The starting design is a 115-residue nanobody (VHH) that has no settled position on its target, a DUF86 domain-containing protein from Gammaproteobacteria. Every structure and outcome here comes from computation, and none has been measured.

The target sequence: MPDSYYLSAIRLNAKTYQSELNELHDILAQRNLSTFEYRAAERALQVSIETAIGVAKHWAKSLSGMSPSEAYQAFEVISQHQHLNLEQLTNWRKVIGLRNALVHDYLNIDPNIVRSIIAQNYYQQIFDFITQGTRALESV

The starting nanobody: QLQLVESGGGLVQAGGSMRLSCAASRNVEKMYVGWHRQAPGKQRELVAKILIGFPYYADSVKGRFTISRDNTKNTVYLQMNSLKVEDTAVYYCAAKPLGRSDYYWGQGTQVTVSS

In silico complex, binder last:
Amino acid sequence: MPDSYYLSAIRLNAKTYQSELNELHDILAQRNLSTFEYRAAERALQVSIETAIGVAKHWAKSLSGMSPSEAYQAFEVISQHQHLNLEQLTNWRKVIGLRNALVHDYLNIDPNIVRSIIAQNYYQQIFDFITQGTRALESV
Amino acid sequence: QLQLVESGGGLVQAGGSMRLSCAASRNVEKMYVGWHRQAPGKQRELVAKILIGFPYYADSVKGRFTISRDNTKNTVYLQMNSLKVEDTAVYYCAAKPLGRSDYYWGQGTQVTVSS
């Protein structure tokens, strides 16, 4: 079980990245992102998804006794214990796919796809999950 | 190798609708898949693309065209509504695997919008 320092650090880091993505969302409402701002968006998305995956693996371990080897398996376990509905699980398959694209196609990813994710607030579900998961991990 | 085969093109009146299909010879779930078009005397231009479920549209078609995919059939669709004469072109399906620079292209399908 992760300790209280780990959970506090996760929440603080998540708050920072959410604030960055919210700021980039507000910028996009008025103008296109600069090259520097765009790279910050990619990094914030990638790190936030990785944070959620880490939380999911700890949470799945607490529910099933075993740490899943793959990211999606962690969300499946959480859904099997009725903490995510089927629509949420399906959405997490898409979010994990996005992380894989960011890692594998970093220099060639279409910036318009990343901009759309930020402009439409698609990233907010990542932080909703981190909040849910860290709260569950605090409970005995 | 990946093969892409377009279908669904033809003649349609302005204001009408048409759906293009792109059948892939294997799973394209983890690829960029999209549609480009080339009007007579013009350069090929991006129309729409989709990655994993996140679409992008050119400004000229936004709100009128919808890209979607059916991973169980390895097929990508372009639903074209409110068609204009300016949409007349050869439409090409294209795919790019993650982590690679090369595009795979279909042979194209003609779309003609009459006034």

Residues are numbered sequentially along each chain, without an antibody numbering scheme. Each step alters the reference, meaning the best design so far.

## Step 1: I52W and Y56S

Would you expect I52W and Y56S, both in the binder's CDR2 loop, to destabilise the complex? Yes, it is predicted to be less stable, and the starting design remains the reference. Neither version can be placed reliably on the target, so there are no contacts to explain why.

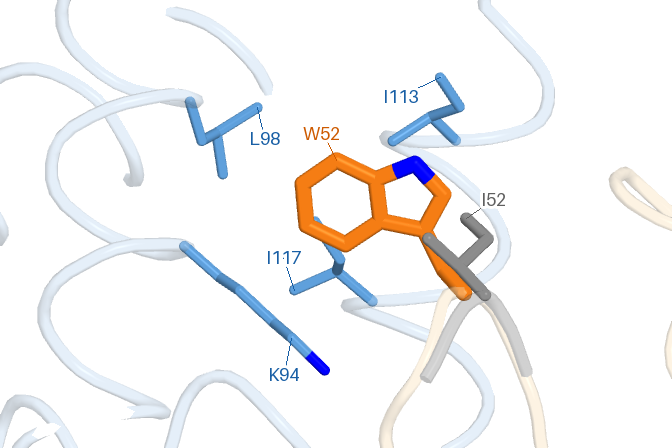
I52W near target K94, L98, I113 and I117, with the old binder laid onto the new pose, the old side chain gray, the new one orange and target residues blue. These views use one predicted model apiece and draw its polar contacts as dashes; only those that persist from model to model count as bonds in the text.

## Step 2: L51F

Will L51F in CDR2 let the binder engage the target more strongly? Yes, predicted binding is stronger, and this becomes the reference.

The binder now takes a definite position, with its F51 against target A101, I109 and I113. An aromatic ring probably covers this hydrophobic patch better than the smaller leucine can.

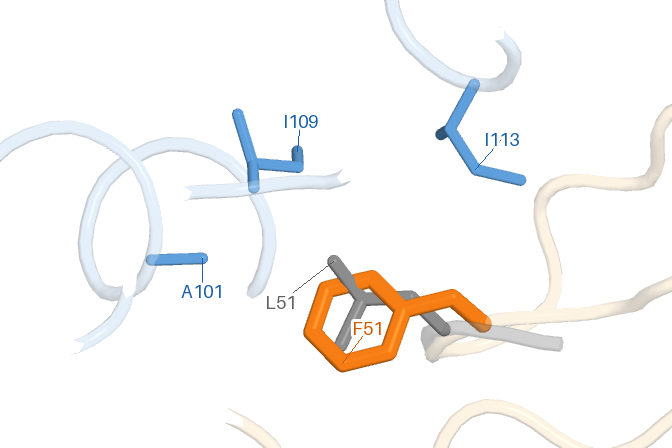
L51F beside target A101, I109 and I113.

## Step 3: I52D and Y56T

What happens to predicted affinity with I52D and Y56T in CDR2? It falls sharply, and both changes are dropped.

In the reference, binder I52 rests on target G97 and binder Y56 on target N112. The variant has no dependable placement. Burying a charge or removing a broad ring could each be costly, and this pair cannot separate the two.

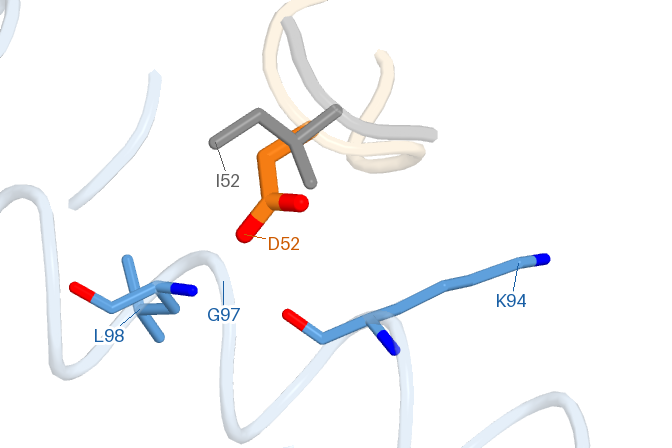
I52D near target K94, G97 and L98, with the variant laid onto the earlier design's pose.

## Step 4: F54M

True or false: the CDR2 variant F54M binds less tightly than the reference? True, it is predicted to bind far less tightly, so phenylalanine stays.

Binder F54 nestles among target K94, L98, I117 and Y122, whereas with methionine the binder's position becomes uncertain. Both side chains are hydrophobic, which suggests that this site also needs the ring's flat, rigid shape.

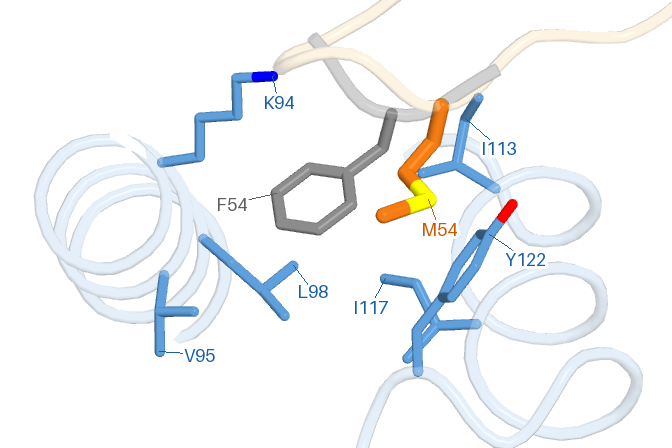
F54M among target K94, V95, L98, I113, I117 and Y122.

## Step 5: L98G and G99Y

Would you expect L98G and G99Y, in the binder's CDR3, to destabilise the complex? No, the modelled complex is far more stable, and both changes carry forward.

Binder L98 leaned on target L107, and its glycine replacement makes no lasting contact. Binder G99 only grazed target Y106 and L107, while the new tyrosine lies against target D110 and P111. Over in CDR2, binder I52 picks up target L98, and binder F54 picks up target V95. Moving the bulk one position along may seat the whole binder better, though neither change is tested alone.

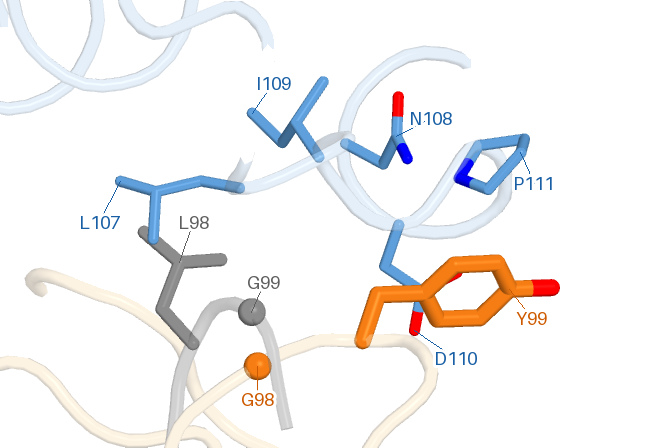
L98G and G99Y near target L107 through P111, with the old binder laid onto the new pose.

## Step 6: K49T and I52L

Will K49T and I52L in CDR2 strengthen the binder's hold? Yes, it is predicted to hold more strongly, and the pair joins the reference.

Binder K49 formed a salt bridge with target D110, while T49 only brushes target D110 and I113. Binder I52 touched target G97 and L98, and L52 keeps just G97. These thinner contacts do not explain the gain, but the salt bridge appears dispensable.

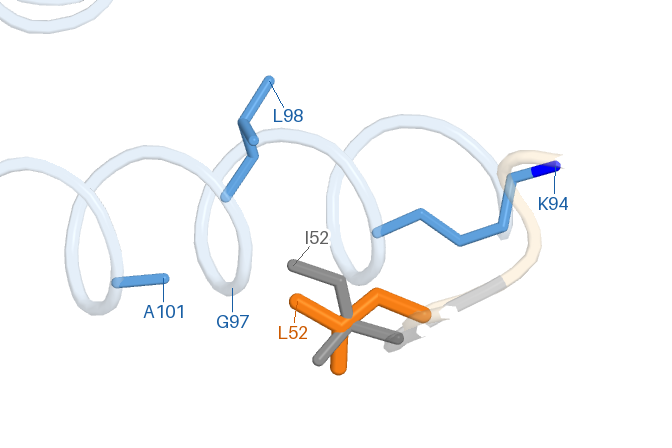
I52L beside target K94, G97, L98 and A101.

## Step 7: P55Y and Y56T

How does predicted affinity respond to P55Y and Y56T in CDR2? It drops steeply, and the reference stands.

Binder P55 hydrogen-bonds through its backbone to target S116 and sits against target Y122, while binder Y56 meets target N112. With both replaced, no clear binding arrangement emerges. The cause may be the loss of proline's rigidity, of the ring at position 56, or of both.

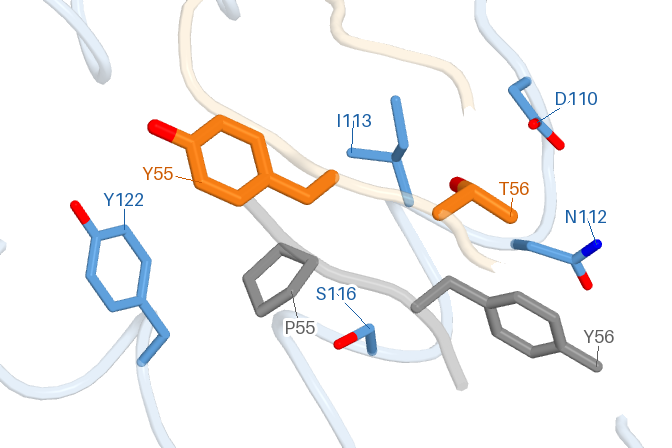
P55Y and Y56T near target D110, N112, I113, S116 and Y122.

## Step 8: L52H and G53D

True or false: L52H with G53D in CDR2 loosens binding? True, computed binding is much weaker, and the pair is discarded.

Binder H52 rests on target G97, as leucine did. Binder D53 presses against target K94, which glycine hardly reached. Binder R100 also trades its hydrogen bond to the backbone of target L107 for one to target N108. Aspartate beside lysine looks attractive, so the contacts offer no clear explanation. Perhaps the loop needs glycine's backbone freedom.

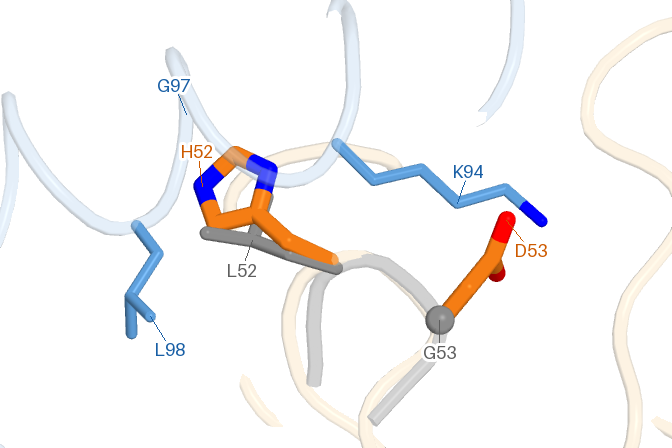
L52H and G53D beside target K94, G97 and L98.

## Step 9: G53W and P55S

Would you expect G53W and P55S in CDR2 to destabilise the complex? Yes, the prediction is a large loss of stability, so neither is kept.

The reference has binder G53 skimming target K94 and binder P55 engaging target S116 and Y122. The variant cannot be positioned with confidence. Glycine and proline both shape loops, so replacing them may distort CDR2, and tryptophan may simply be too large.

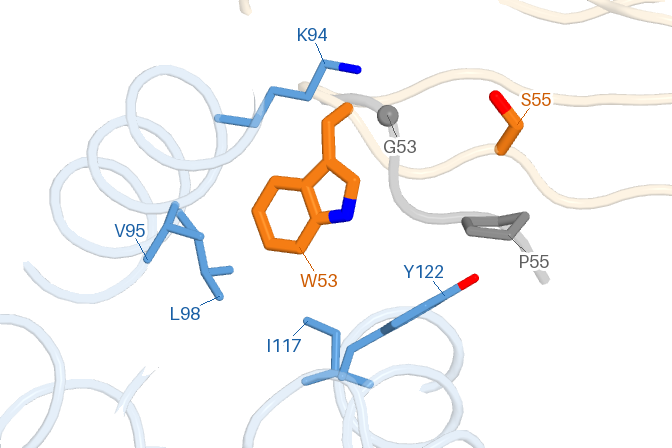
G53W and P55S near target K94, V95, L98, I117 and Y122.

## Step 10: Y56N

Will Y56N in CDR2 let the binder engage more strongly? No, it is expected to engage far less strongly, and tyrosine stays.

Binder Y56 lay against target N112, which asparagine scarcely reaches. The neighbours shift too: binder P55 loses its hydrogen bond to target S116 and its contact with target Y122, and binder F54 exchanges target V95 for I113. The tyrosine seems to help hold this whole stretch in place.

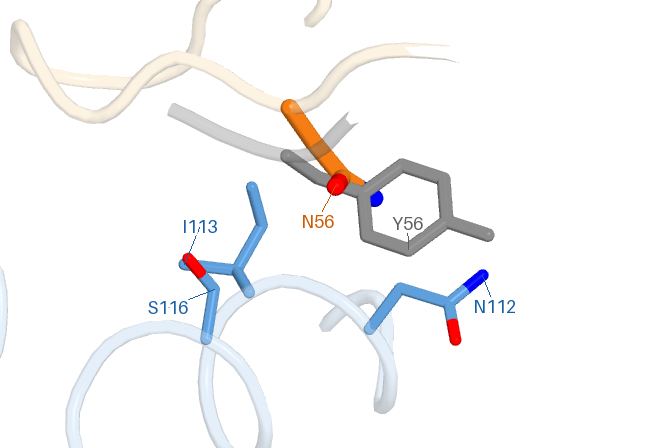
Y56N beside target N112, I113 and S116.

## Step 11: Y56D

What does Y56D do to predicted affinity? It lowers it greatly, leaving the reference unchanged.

Binder D56 keeps tyrosine's contact with target N112 and adds target S116, so the contacts alone do not account for the loss. Together with Y56N, this suggests that a short polar side chain, charged or neutral, cannot replace the ring.

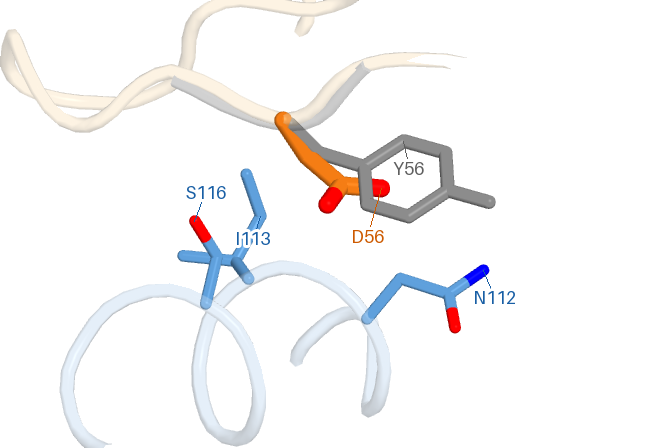
Y56D beside target N112, I113 and S116.

## Step 12: L52H

True or false: L52H alone makes binding less tight? False, predicted binding is roughly equal, and the reference keeps its leucine.

Either side chain rests on target G97, so this binder position appears to have some latitude. That points to G53D, alone or combined with histidine, as the source of the loss in step 8.

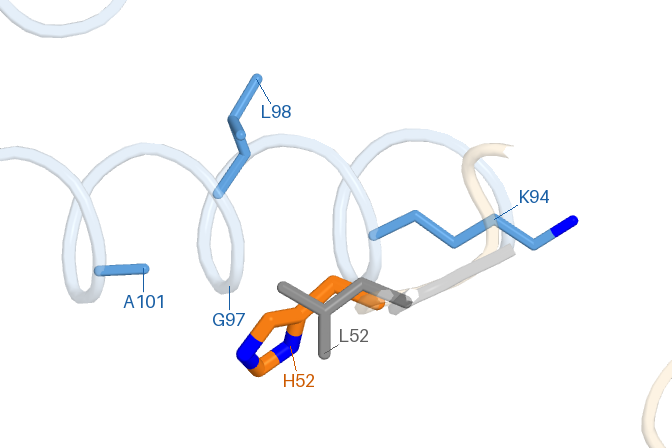
L52H near target K94, G97, L98 and A101.

## Step 13: Y99K

Would you expect Y99K in CDR3 to destabilise the complex? Yes, the modelled complex is much less stable, and the change is set aside.

In the reference, binder Y99 lies along target N108, I109, D110 and P111, with a backbone-to-backbone hydrogen bond to N108. Lysine loses that bond and the I109 contact. Binder R100 also loses its bond to the backbone of target L107, although binder Y32 gains contact with target I113. The ring probably steadies CDR3 so that those hydrogen bonds can form.

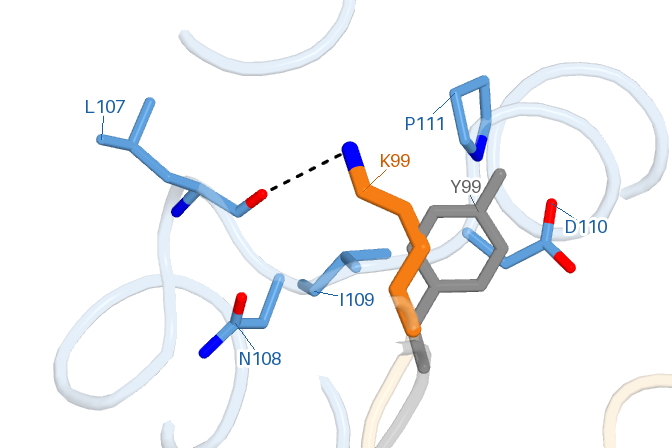
Y99K alongside target L107 through P111.

## Step 14: Y32R and F51Y

Will Y32R in CDR1 and F51Y in CDR2 give a stronger grip? No, the predicted grip is far weaker, and neither carries forward.

Binder Y32 rests on target D110 and hydrogen-bonds to its backbone, while binder F51 covers target A101, I109 and I113. The variant finds no convincing seat. Arginine may fail to reproduce tyrosine's fit, or the new hydroxyl at position 51 may be costly to bury.

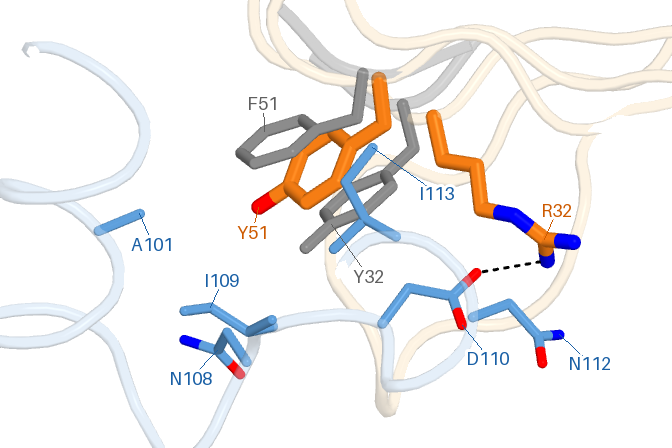
Y32R and F51Y near target A101, N108, I109, D110, N112 and I113.

## Step 15: F51L and L52I

Where does predicted affinity go with F51L and L52I, which restore two starting CDR2 residues? It falls a long way, and the reference holds.

Binder L51 still touches target I109 and I113 but no longer reaches A101. Binder I52 keeps target G97 and adds K94. The changes come together, but step 2 makes the missing ring the likelier cause.

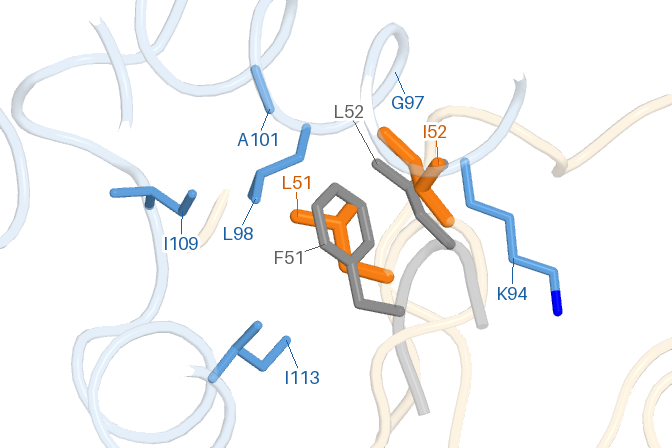
F51L and L52I among target K94, G97, L98, A101, I109 and I113.

## What this target wants

The best design is the one from step 6, carrying K49T, L51F, I52L, L98G and G99Y. It is predicted to bind far better than the start, with moderate confidence in its modelled interface.

Its sequence: QLQLVESGGGLVQAGGSMRLSCAASRNVEKMYVGWHRQAPGKQRELVATIFLGFPYYADSVKGRFTISRDNTKNTVYLQMNSLKVEDTAVYYCAAKPGYRSDYYWGQGTQVTVSS

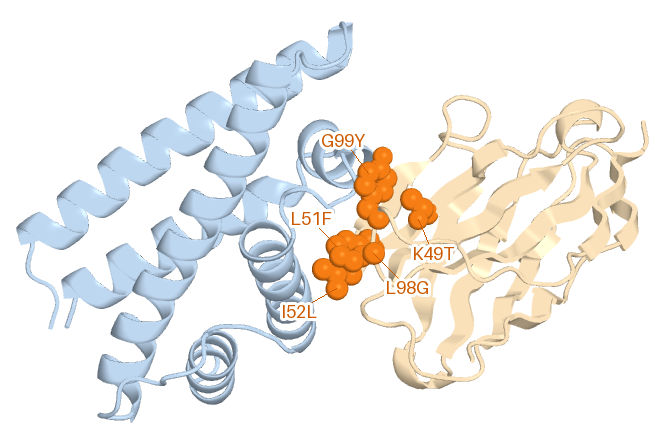
The whole final complex, with the target pale blue, the binder pale orange and side chains that differ from the start as orange spheres.

The predictions favor aromatic rings at the heart of the interface. In CDR2, that means binder F51 on target A101, I109 and I113, binder F54 on target K94, V95, L98 and I117, and binder Y56 on target N112. In CDR3, they favor binder Y99 along target N108 to P111, introduced together with the glycine before it. Binder Y32 and R100 add hydrogen bonds to the target backbone, though neither is tested alone.

Binder position 52 accepts leucine or histidine, and position 49 seems not to need its salt bridge. Binder G53 and P55 look worth preserving, on the evidence of paired changes only. Above all, the predictions argue against swapping the interface rings for smaller, more flexible or charged side chains, even when the replacement still touches the target.